# A nanobody against a Flavobacterium heptosyltransferase

An isoleucine on one helix of the target lies cradled by arginine, tyrosine and tryptophan side chains of a nanobody, with charged residues scattered around it. The target is a family 9 glycosyltransferase (heptosyltransferase) from Flavobacterium. All structures and binding effects described here are predicted, not measured.

Target sequence: MLSIIGSSLDKTYPLDYMSKLIDFIAAKGDVNLLFNYMPQQNEAAKIIYDGCTEATKSKIYPTALGKNIREFIAIMDSCYLIIGNDGGAINMAKALEKPSFIVFSPWIDKKGWATFEDGINHISLHLQEFKPNLFRGKSAKIIKKETAEFYREFTPELIYPKLSTFLKTHLK

Starting nanobody: EVQLVESGGGLVQTGDSLRLSCAASGSTSSINAMAWFRQAPGKQRELVARVYRDGRTYYADFAKVRFTISRDTAKQTVYLQMSSLRPEDTAVYYCAVWIMLTKYWGQGTQVTVSS

This is the structural model for those sequences.
Amino acid sequence: MLSIIGSSLDKTYPLDYMSKLIDFIAAKGDVNLLFNYMPQQNEAAKIIYDGCTEATKSKIYPTALGKNIREFIAIMDSCYLIIGNDGGAINMAKALEKPSFIVFSPWIDKKGWATFEDGINHISLHLQEFKPNLFRGKSAKIIKKETAEFYREFTPELIYPKLSTFLKTHLK
Amino acid sequence: EVQLVESGGGLVQTGDSLRLSCAASGSTSSINAMAWFRQAPGKQRELVARVYRDGRTYYADFAKVRFTISRDTAKQTVYLQMSSLRPEDTAVYYCAVWIMLTKYWGQGTQVTVSS
Repeated sequence: MLSIIGSSLDKTYPLDYMSKLIDFIAAKGDVNLLFNYMPQQNEAAKIIYDGCTEATKSKIYPTALGKNIREFIAIMDSCYLIIGNDGGAINMAKALEKPSFIVFSPWIDKKGWATFEDGINHISLHLQEFKPNLFRGKSAKIIKKETAEFYREFTPELIYPKLSTFLKTHLK
Repeated sequence: EVQLVESGGGLVQTGDSLRLSCAASGSTSSINAMAWFRQAPGKQRELVARVYRDGRTYYADFAKVRFTISRDTAKQTVYLQMSSLRPEDTAVYYCAVWIMLTKYWGQGTQVTVSS
């Protein structure tokens, strides 16, 4: 399952970068890619979908929408893992003990997530782990106002190494 | 926060070529995609083509053969090269950009193709 849109505007990985991550995931094996997003997010989901290669698009199933918590649990339970933005889908995957890979927004403090991470089954990435100097002398309020600019520094190339290891561990 | 200026529209004959331009100014560093849409009289606005920040492209089926979208990243300008124009290509052509989840529109430029 792919959590392609975050819970808010400032918790959503850039749409063009998300397309690159999806292409990377699709290239790792014979996989089915379930897009998880709200119906109101259809345009953003289409931008991500259209940005993928034709080979990747053949593996995407955009109809995996949970209308209620029971439908979402059933769909999630049929998936091997979840990858994507911080939001309700990822939090439910943690409760269901599904392997999870989260890309955090630059303005979020992942301290609560860090207590749940095991480095194998539940992984999170934050831009500050790769580019700490960008955050020097900046408050969370300032980083939140400049979220778009910070996210541009969080390129897919920074994510690929840990994502590759996660996929190798959990895709069978 | 972003401003879009379209140019290059006009009256042409069937079989002619035309190049549309759209310059983006203001807060352009966070643009994730740029696109052309068109709206013929009495019809809904439809996507023509989109170009992503990394140069990847998407085309509507009617545009795949005759139209080419491109981007000058230094100028933050998107182009639409239209070839072998037909009367059915007559429309107002709109530039659009996405910053995060928000779409911004240009004012549109008229393209009229006569027989």

Numbering runs sequentially along each chain and follows no antibody scheme. That isoleucine is the target's I47. Each design is built on the running best, initially the starting nanobody, and compared with it.

## S30F + R53S

Introducing S30F + R53S is predicted to lower binding. The binder's S30, in CDR1, only grazes target A148, E149 and R152, while its R53, in CDR2, lies against the like-charged R152. The variant cannot be placed reliably on the target, so neither replacement can yet be blamed.

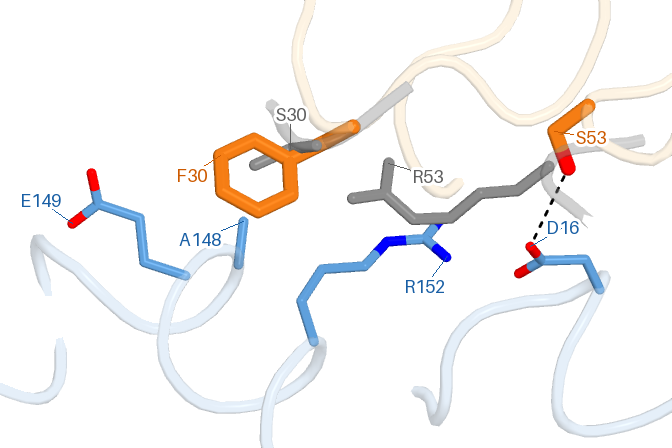
S30F + R53S near target D16, A148, E149 and R152, with old side chains gray, new ones orange and target residues blue. Here and below, any dashes link polar atoms that lie close in one sampled model; a bond that most other predictions lack is treated as absent in the text.

## R50K + Y52F

Swap in R50K + Y52F and the nanobody ends up a weaker binder in the model. In CDR2, R50 rests on target I47 and forms a salt bridge with target D50, while Y52 hydrogen-bonds to the backbone of target I47 and G51. The new pose is uncertain, but lysine's shorter reach or phenylalanine's missing hydroxyl could be responsible.

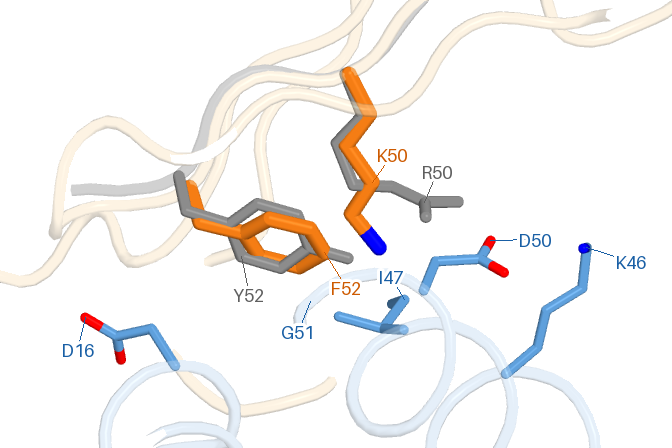
R50K + Y52F laid onto the earlier pose, near target D16, K46, I47, D50 and G51.

## K103S

If K103S is engineered into this binder, the target is expected to find it a tighter partner. K103, in CDR3, forms a salt bridge with target E43, whereas serine makes no lasting contact. The contacts do not explain the gain, though exposed salt bridges often contribute little. K103S enters the running best.

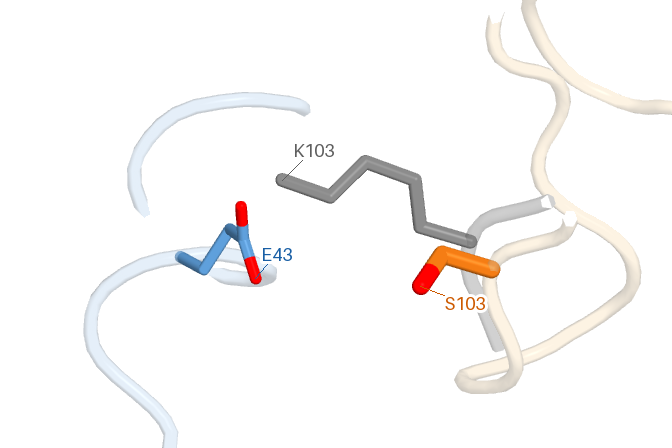
K103S beside target E43.

## Y52H + T102D

Introducing Y52H + T102D sharply lowers predicted binding. The binder's Y52 lies against target D16, I47, D50 and G51, and its T102, in CDR3, just brushes target L9. No dependable pose emerges. Histidine may fall short of tyrosine's backbone hydrogen bonds, or aspartate may sit poorly near a leucine.

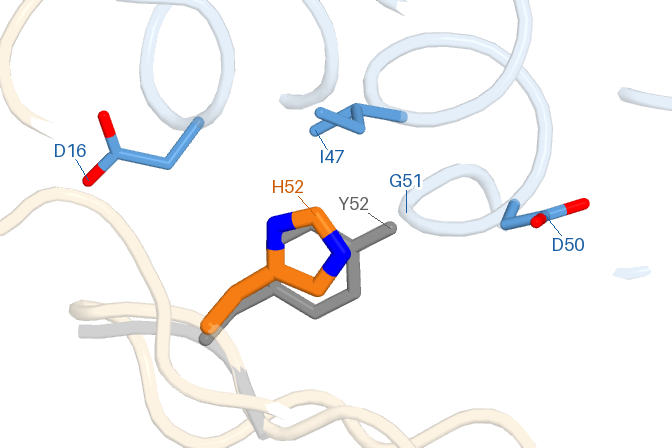
Y52H laid onto the earlier pose, near target D16, I47, D50 and G51.

## N32D

Swap in N32D and the model gives a weaker binder. In CDR1, N32 rests against target D16. Aspartate gains a salt bridge with target R152 but brings its negative charge close to D16. The binder's Y52 also loses contact with D16, and its L101 with target L15. These costs seem to outweigh the new ion pair here.

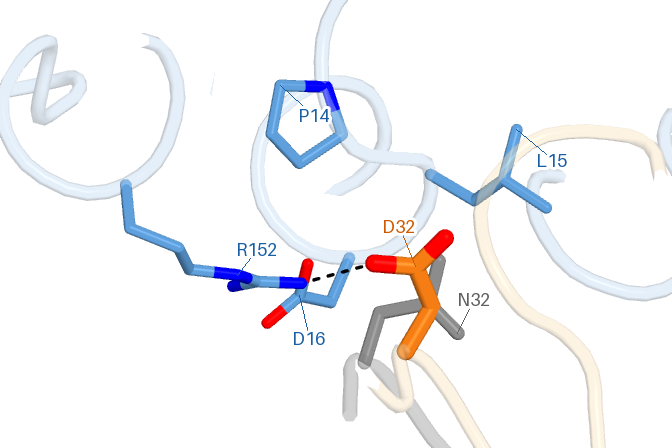
N32D among target P14, L15, D16 and R152.

## R53K + D54V

If R53K + D54V is engineered in, the target is predicted to find the binder a far looser partner. Lysine retains the positive charge that lay near target R152, while valine removes the salt bridge between CDR2's D54 and target K20. With the pose unresolved, their effects cannot be separated.

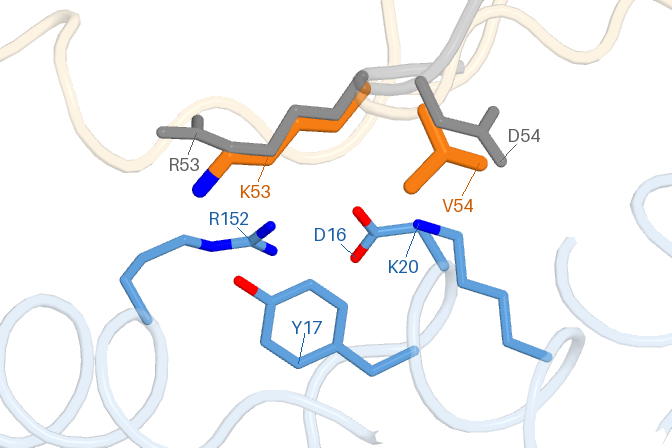
R53K + D54V laid onto the earlier pose, near target D16, Y17, K20 and R152.

## R53S

Introducing R53S alone is predicted to raise binding. Serine removes a positive charge from beside target R152 and hydrogen-bonds to target D16, while the binder's S30 settles against R152. Relief of repulsion is a plausible cause, and S30F becomes the likelier culprit in the earlier pairing. R53S joins K103S in the running best.

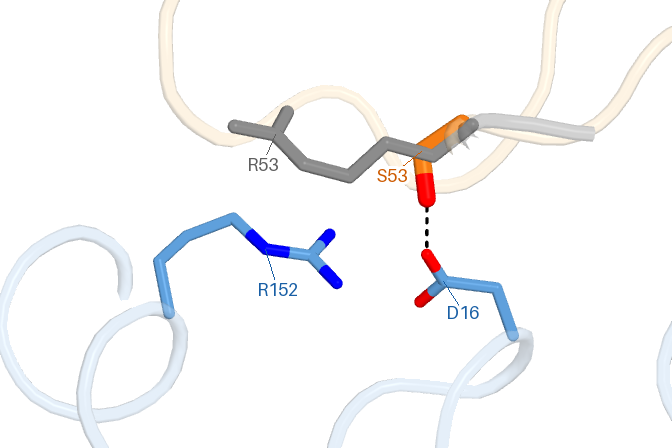
R53S between target D16 and R152.

## N32D with S53 in place

Swap N32D into this running best and it ends up a weaker binder by prediction. The binder's N32 now touches target L15 and hydrogen-bonds to target R152. Aspartate turns that bond into a salt bridge, touches target P14 and hydrogen-bonds to the L15 backbone. It again lies near target D16, whose repulsion may outweigh these additions.

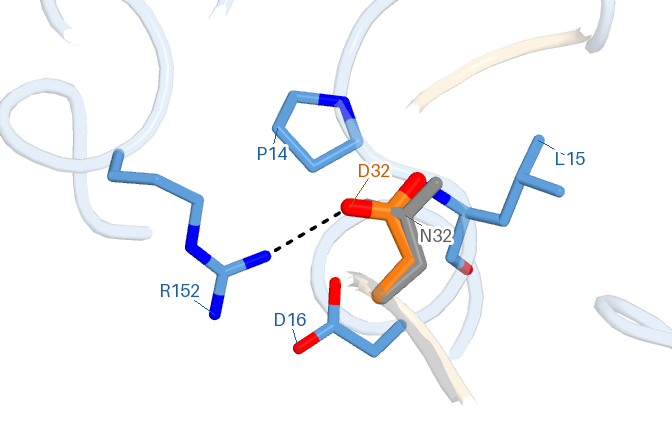
N32D in the S53 background, with target P14, L15, D16 and R152.

## S30R + I31P

If S30R + I31P is engineered into CDR1, the target is expected to find a looser partner. The binder's S30 fits against target A148 and R152; arginine loses that fit and puts like charges together. Proline, like I31, scarcely reaches R152. Binder T28 and S29 gain hydrogen bonds to target E149, apparently too little to offset repulsion or a stiffer loop.

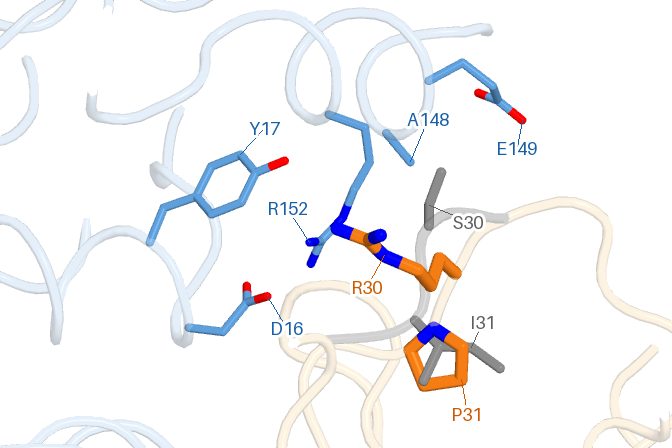
S30R + I31P near target D16, Y17, A148, E149 and R152.

## I31V + D54N

Introducing I31V + D54N greatly lowers computed binding. Valine trims a binder residue at the fringe of target R152, and asparagine gives up the salt bridge to target K20 while remaining polar. The model finds no trustworthy pose, leaving the cause open.

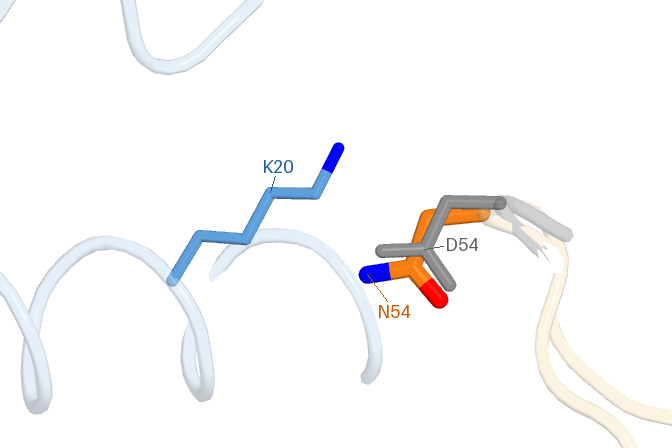
D54N laid onto the earlier pose, beside target K20.

## Y52S + S53D

Swap in Y52S + S53D and the predicted result is a much weaker binder. Serine removes the ring that covers target I47, D50 and G51. Aspartate puts a negative charge where the binder's S53 hydrogen-bonds to the acidic target D16. Either could do harm, and the variant has no well-defined pose to tell them apart.

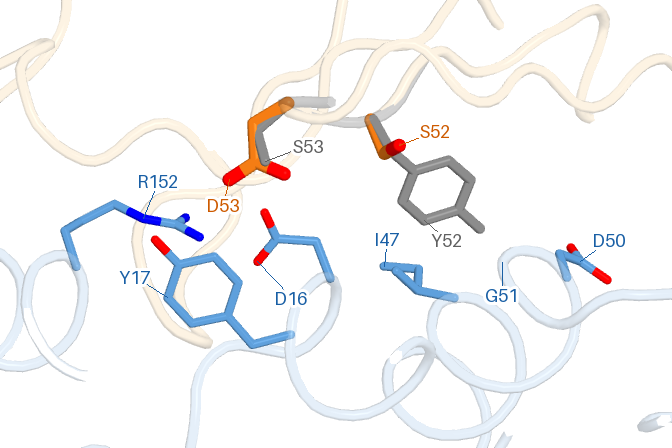
Y52S + S53D laid onto the earlier pose, near target D16, Y17, I47, D50, G51 and R152.

## D54I

If D54I is engineered in, the target is predicted to find a tighter partner. Isoleucine gives up the salt bridge with target K20 but nestles against D16, Y17 and K20, and its backbone hydrogen-bonds to D16. The aromatic ring and lysine's hydrocarbon stem probably suit a nonpolar neighbor.

The gain comes despite lost contacts between binder S30 and target R152, binder S53 and target D16, and binder M100 and target T147. D54I is carried forward.

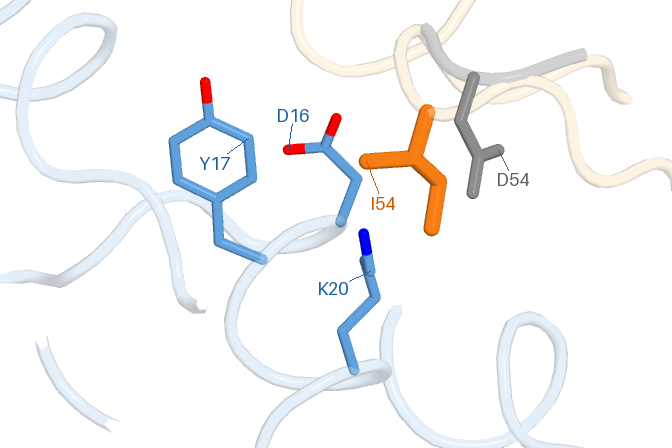
D54I against target D16, Y17 and K20.

## I54V

Introducing I54V leaves predicted binding essentially intact. Valine keeps the same packing and backbone hydrogen bond, and the binder's M100 regains target T147. Either branched side chain seems adequate, so the loss with R53K + D54V probably involves the lysine or that earlier context. The running best keeps I54.

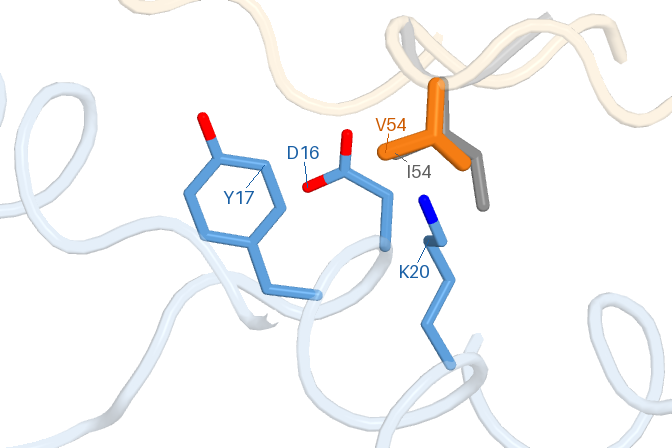
I54V against target D16, Y17 and K20.

## R56Y

Swap in R56Y and the nanobody ends up a far weaker binder in the model. R56, in CDR2, forms a salt bridge with target D23 and a hydrogen bond to the backbone of target G51. The variant's pose is unreliable, but this lone replacement suggests that a neutral ring cannot stand in for arginine's charge and reach.

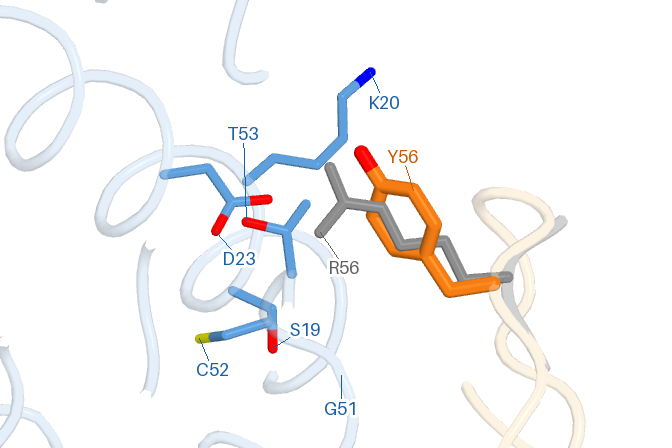
R56Y laid onto the earlier pose, near target S19, K20, D23, G51, C52 and T53.

## N32D + A33N

If N32D + A33N is engineered into CDR1, the target is expected to find a tighter partner. Here the binder's N32 only skims the surface. D32 packs against target L15 and D16, hydrogen-bonds to the backbone of both and forms a salt bridge with target R152, although D16's charge remains close. N33 grazes target I47, where A33 made no stable contact. The binder's M100 regains target T147, while its R50 loses the salt bridge to target D50.

N32D alone fared worse earlier, so N33, the presence of I54, or both may help seat the aspartate. No variant isolates the cause, and both replacements are kept.

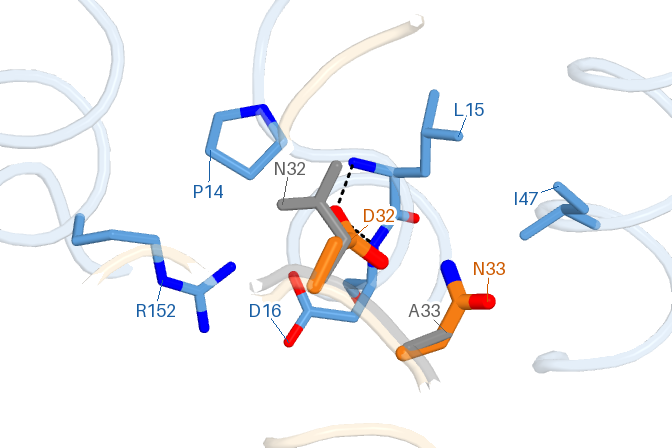
N32D + A33N near target P14, L15, D16, I47 and R152.

## The final design

The best design overall carries N32D + A33N + R53S + D54I + K103S. It is predicted to bind far better than the starting nanobody, with a confidently modelled interface.

Final sequence: EVQLVESGGGLVQTGDSLRLSCAASGSTSSIDNMAWFRQAPGKQRELVARVYSIGRTYYADFAKVRFTISRDTAKQTVYLQMSSLRPEDTAVYYCAVWIMLTSYWGQGTQVTVSS

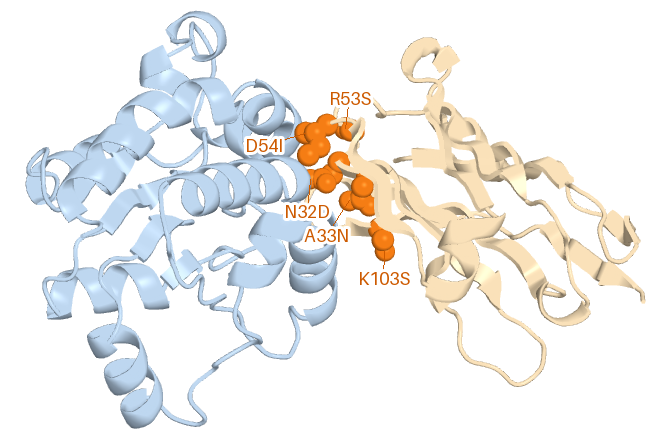
The whole final complex, with the target pale blue, the binder pale orange and side chains that differ from the start as orange spheres.

## What this target wants

The predictions favor keeping binder R56 to reach target D23 and G51, and binder Y52 to cover target I47 and hydrogen-bond to the nearby backbone, although Y52 was only replaced alongside other residues. Binder R50 and W98 also rest on I47, and Y58 on target D50. Binder M100 and L101 supply nonpolar packing around target L9, L15 and Y151. W98, Y58, M100 and L101 went untested.

Elsewhere on the binder, the models prefer isoleucine or valine at 54, against target Y17 and K20, and serine at 53 and 103. Aspartate at 32 is favored only in the design that also has N33 and I54.

They argue against positive charge at binder positions 30 and 53, near target R152, and probably against bulk at 30. Salt bridges deserve individual judgment: those to target E43, K20 and D50 all disappear as predicted binding improves, while the one to D23 appears worth protecting.